Student: The target is a blue (type 1) copper domain-containing protein from unclassified Candidatus Rokubacteria: MRLRGVAIGWAIAVAAATAADAATGVNVQLFQFRPGAIAVKSGERVTWTNQDDIEHTVTAGVPAEPDGRFDFTLDGKGTTASTAFPTPGTYTYFCRRHQHMRGEVKVN

The starting minibinder is: MREEALKLLKKYLLKMHEAENEDEFYEIAGKLMVKILKKFPKKFKEKVEMKLFEIVMEYKEKVESKKNKEEVEEKVNENVKNLDEFLKKLLQ

Tutor: Every structure and binding effect here is predicted, and none is measured.

Student: Would ordering p.Phe53Asn give me a better binder than I have now?

Tutor: No, the prediction is an equivalent binder. The binder's Phe53, on helix 3, rests against the target's His98 and His100. Asparagine gives that up but hydrogen-bonds to the backbone of target Arg97, which may compensate. The starting design remains the template, the best so far, on which the next mutant is built.

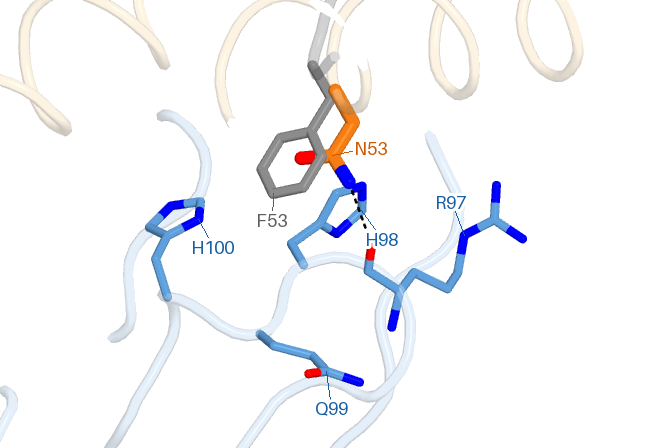
The p.Phe53Asn site, with the old side chain gray, the new one orange, and target Arg97, His98, Gln99 and His100 blue. The close-ups each come from a single predicted structure, whose polar contacts are dashed; only those that persist from model to model count as bonds in the text.

Student: Give me a call on p.Glu49Trp: keep, cut, or indifferent?

Tutor: Cut; predicted binding worsens greatly. The binder's Glu49, on helix 3, forms a salt bridge with target Arg97, hydrogen-bonds to His98, and lies against Phe31, Ile54 and His98. The tryptophan mutant cannot be placed reliably, so its contacts are unknown. A bulky, uncharged ring probably suits neither the space nor those polar partners.

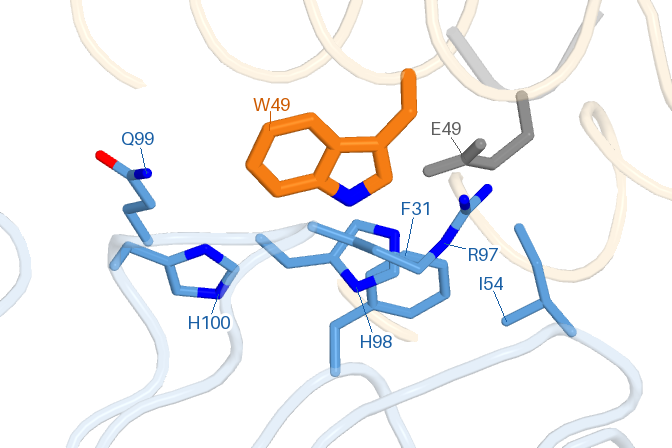
The p.Glu49Trp site, with target residues including Phe31, Ile54, Arg97 and His98.

Student: True or false: p.Glu49Asp would cost the binder some of its binding.

Tutor: False; it is predicted to gain a great deal. Aspartate keeps the bonds to target Arg97 and His98 and still touches Ile54, though no longer Phe31. Elsewhere, binder Met57 meets target His100, while binder Leu37 leaves Ile54. Holding the same charge on a shorter side chain may let helix 3 settle more favorably. This mutant becomes the template.

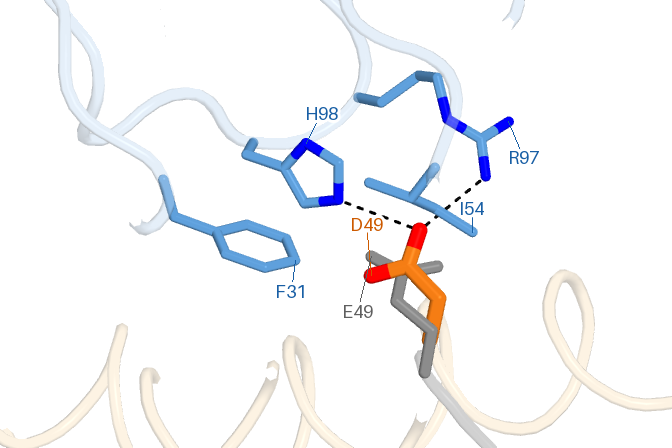
The p.Glu49Asp site, with target Phe31, Ile54, Arg97 and His98.

Student: What outcome would you anticipate from p.Lys66Leu?

Tutor: An improvement in computed binding. Position 66 lies in a binder loop, where neither lysine nor leucine makes lasting contact with the target, so the contacts do not explain the gain. The template now carries Leu66 along with Asp49.

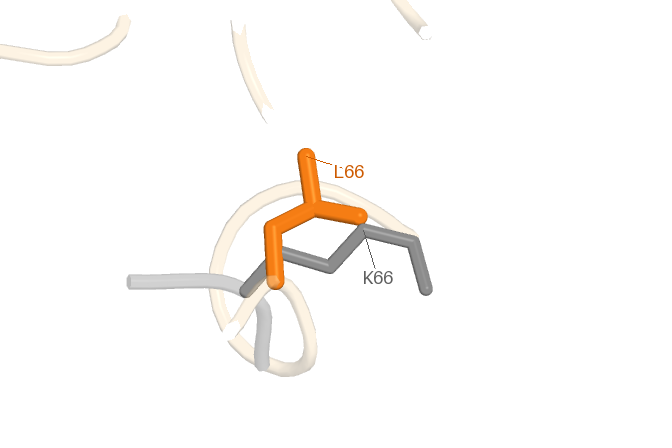
The p.Lys66Leu site, with no target residue near enough to draw.

Student: Suppose p.Glu46Leu were present. Would this be a poorer binder?

Tutor: Yes, a poorer one in the predictions. The binder's Glu46, on helix 3, forms a salt bridge with target Arg97. Leucine only grazes Arg97 and Ile54, and binder Met57 loses its contact with target His100. A hydrophobic side chain may be poorly suited beside the charged arginine.

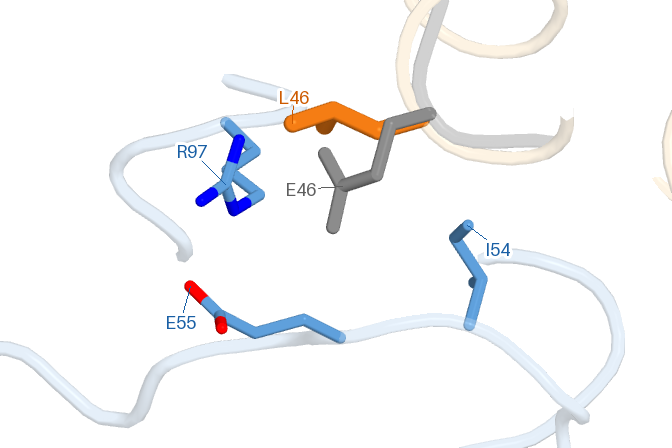
The p.Glu46Leu site, with target Ile54, Glu55 and Arg97.

Student: Would p.Leu37Ile give me a better binder than the template?

Tutor: No, an equivalent one is expected. In the template, Leu37 on helix 2 sits against target Phe31, and isoleucine does likewise. The two are equally large and both hydrophobic, so the ring seems to tolerate the different branching. Leu37 stays.

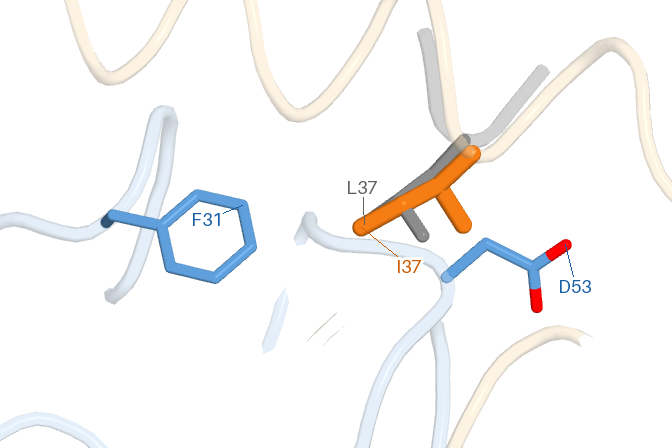
The p.Leu37Ile site, with target Phe31 and Asp53.

Student: Keep, cut, or indifferent on p.Tyr26Asn?

Tutor: Cut; modelled binding worsens. The binder's Tyr26, on helix 2, leans on target His100 and makes a backbone hydrogen bond with Gln32. Asparagine only brushes these residues and Leu30, and the binder shifts on the target. The broad ring may help hold it in position.

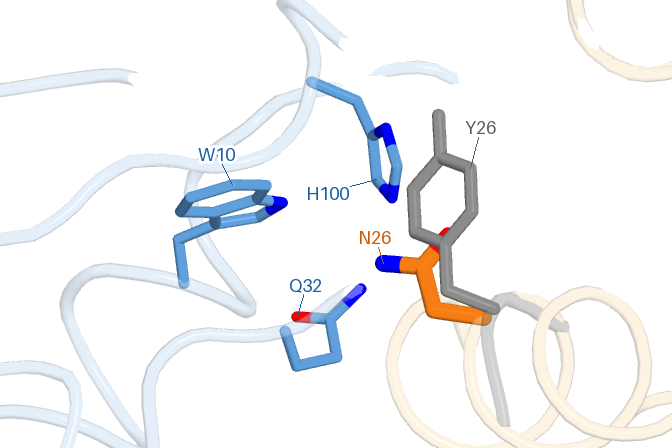
The p.Tyr26Asn site, with the old binder overlaid on the new pose and target Trp10, Gln32 and His100 drawn.

Student: True or false: p.Tyr26Asp would cost some binding.

Tutor: True, and the predicted loss is large. The backbone hydrogen bond with target Gln32 survives, and binder Glu27 gains a salt bridge to target Arg34, but the packing against His100 disappears. Those polar links apparently cannot stand in for the ring.

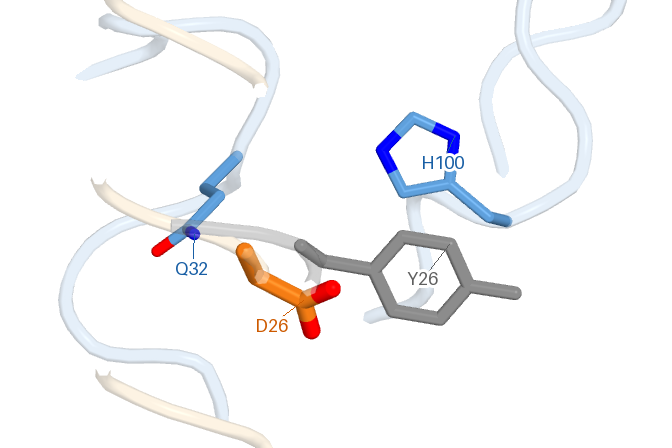
The p.Tyr26Asp site, with target Gln32 and His100.

Student: What would you anticipate with p.Asp49Thr?

Tutor: A steep decline in predicted binding. Threonine touches target Phe31 and Ile54 but lacks aspartate's salt bridge to Arg97 and hydrogen bond to His98. Filling the space seems insufficient without those bonds.

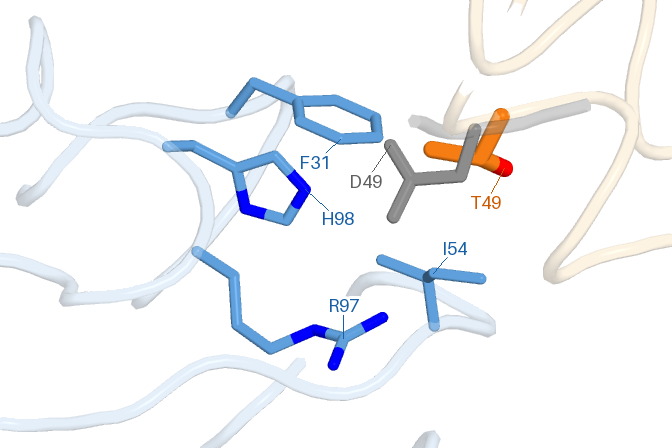
The p.Asp49Thr site, with target Phe31, Ile54, Arg97 and His98.

Student: Suppose the binder carried p.Glu46Asp. Would it be poorer?

Tutor: No, it is modelled as about as good as before. The shorter acid still reaches target Arg97 and keeps the salt bridge. The shortening that helps at position 49 brings no clear benefit here, so the template keeps Glu46.

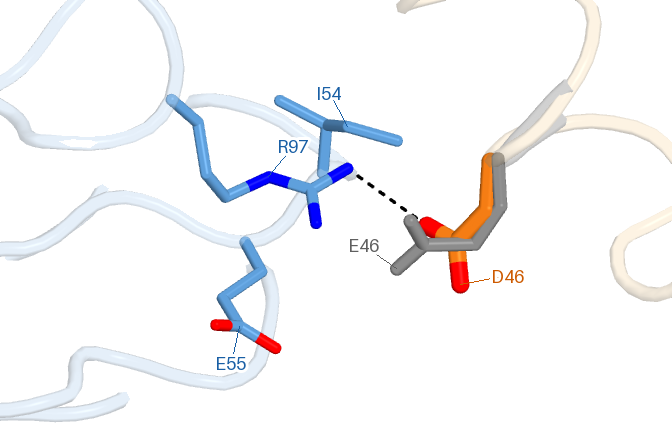
The p.Glu46Asp site, with target Ile54, Glu55 and Arg97.

Student: Would ordering p.Glu46Lys get me a better binder?

Tutor: No, a predicted equivalent. Lysine loses the salt bridge and only skims target Ile54, Glu55 and Arg97. Since even reversing the charge is tolerated, the bridge looks dispensable, and its loss alone cannot explain the leucine result.

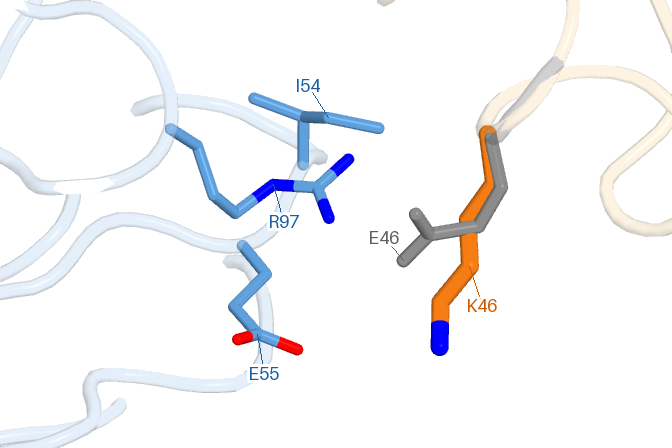
The p.Glu46Lys site, with target Ile54, Glu55 and Arg97.

Student: What is your call on p.Glu46Ser?

Tutor: Indifferent; computed binding is flat. Serine trades the salt bridge for a hydrogen bond to target Arg97. Glutamate, aspartate, lysine and serine fare alike while leucine falls behind, suggesting that polarity matters more here than charge or length.

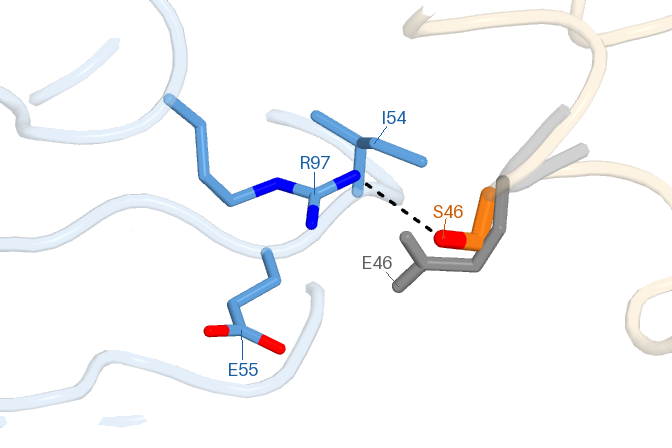
The p.Glu46Ser site, with target Ile54, Glu55 and Arg97.

Student: True or false: p.Leu37Phe would cost the binder some binding.

Tutor: True, a large loss is predicted. Phenylalanine still meets target Phe31, as leucine does, but binder Val34 loses its hold on Phe31 and binder Met57 parts from target His100. The larger ring may prop the surfaces apart, which the leucine-sized isoleucine would avoid.

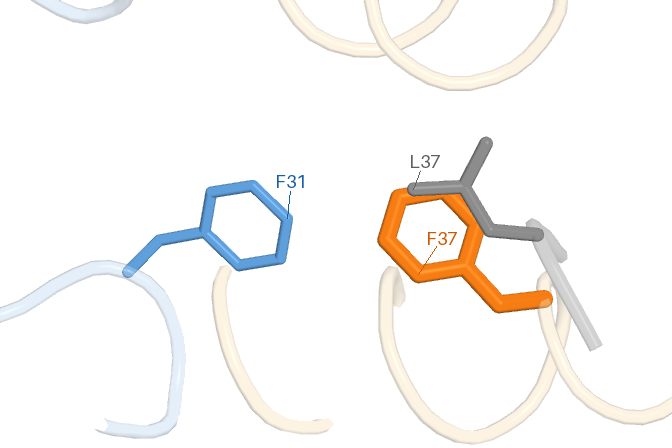
The p.Leu37Phe site, with target Phe31.

Student: What outcome would you expect from p.Asn77Ser?

Tutor: Essentially no change in predicted binding. Position 77 is on the binder's helix 4, and neither side chain engages the target consistently. The replacement is not carried forward.

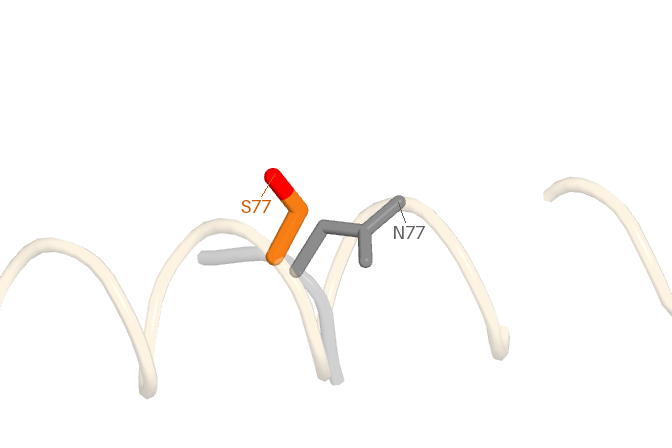
The p.Asn77Ser site, with no target residue near enough to draw.

Student: Suppose p.Tyr26Lys were present. Would binding be poorer?

Tutor: Yes, it is predicted to be poorer. Lysine loses tyrosine's contact with target His100 and the backbone hydrogen bond, only glancing off Leu30 and Gln32. The binder shifts, and its Glu27 pairs with target Arg34. Asparagine, aspartate and lysine all give up the packing against His100, a likely shared cause of their decline.

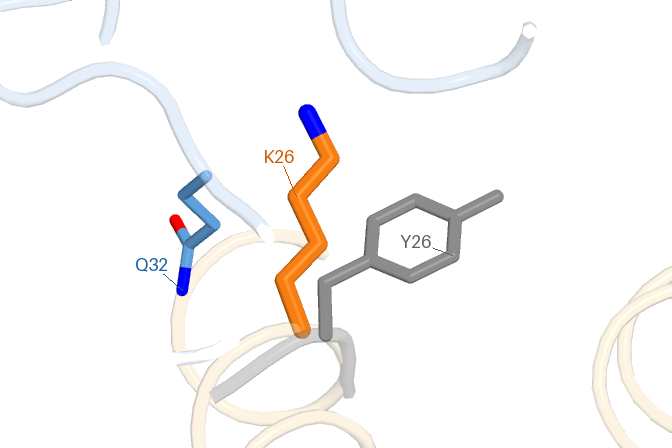
The p.Tyr26Lys site, with the old binder overlaid on the new pose and target Gln32 drawn.

Student: Would ordering p.Phe53Ser improve on the template?

Tutor: No, the prediction is a worse binder. Serine gives up the ring's packing against target His98 and His100 for faint contact with Arg97 and His98, and binder Met57 also loses His100. Unlike asparagine in the starting design, it makes no hydrogen bond to the Arg97 backbone, perhaps because it is too short.

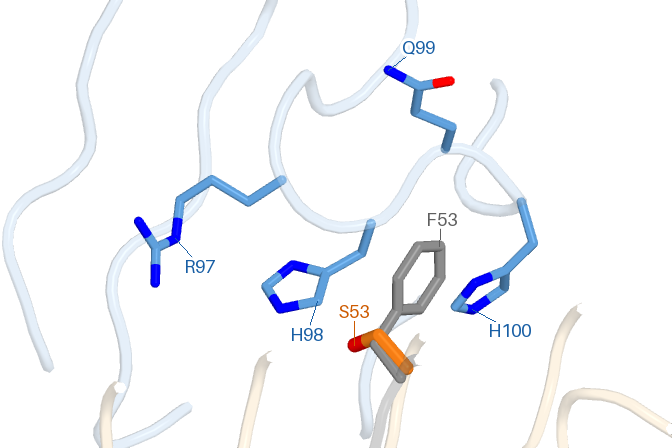
The p.Phe53Ser site, with target Arg97, His98, Gln99 and His100.

Student: Keep, cut, or indifferent on p.Asp49Asn?

Tutor: Cut; predicted binding worsens. Asparagine resembles aspartate in shape, still touching target Ile54 and hydrogen-bonding to His98, but being neutral it forms no salt bridge with Arg97. Binder Met57 also leaves target His100. The drop is milder than with threonine, suggesting that both the charge and the hydrogen bond contribute.

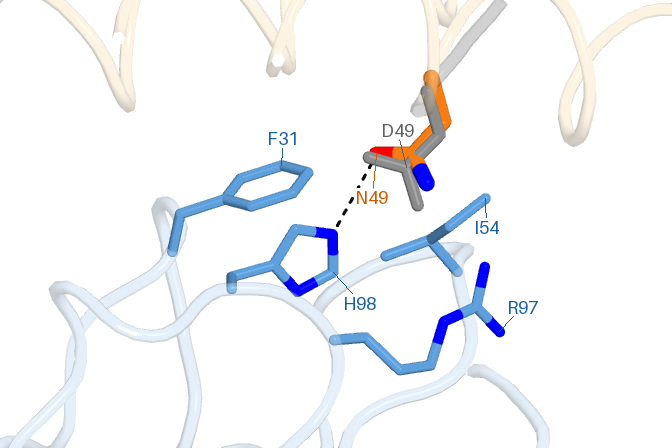
The p.Asp49Asn site, with target Phe31, Ile54, Arg97 and His98.

Student: Which design comes out best overall?

Tutor: The template carrying p.Glu49Asp and p.Lys66Leu. It is predicted to bind far better than the start, and its interface is modelled with confidence. Its sequence is: MREEALKLLKKYLLKMHEAENEDEFYEIAGKLMVKILKKFPKKFKEKVDMKLFEIVMEYKEKVESLKNKEEVEEKVNENVKNLDEFLKKLLQ

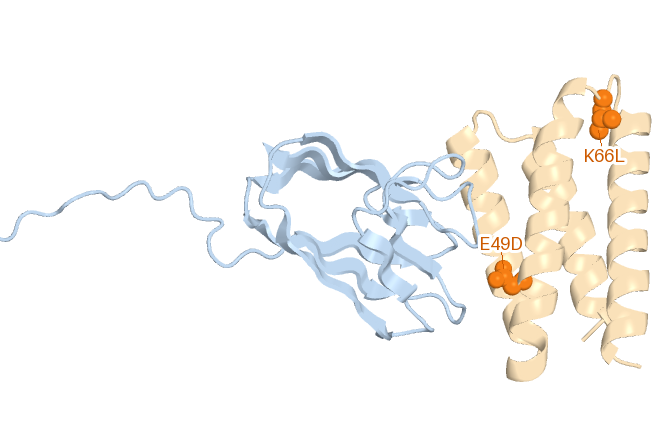
The whole final complex, with the target pale blue, the binder pale orange, and the side chains from p.Glu49Asp and p.Lys66Leu as orange spheres.

Student: So what does this target want from a binder?

Tutor: On helix 3, the predictions favor a short acid at binder position 49, bonded to Arg97 and His98 in a target loop. Glutamate, neutral side chains and tryptophan all fall behind. Binder Phe53 and Met57 cover the histidines of that loop; asparagine is tolerated at 53 in the starting design, but serine is disfavored. Position 46 appears to need only a polar side chain, so avoid leucine there.

On helix 2, they favor the Tyr26 ring against target His100, over asparagine, lysine and especially aspartate. The hydrophobic Met33, Val34 and Leu37 gather around target Phe31, and position 37 takes leucine or isoleucine but suffers with phenylalanine. Positions 33, 34 and 57 are never varied, so their roles rest on modelled contacts alone. Away from the interface, the predictions prefer leucine to lysine at binder position 66, for reasons the contacts do not reveal.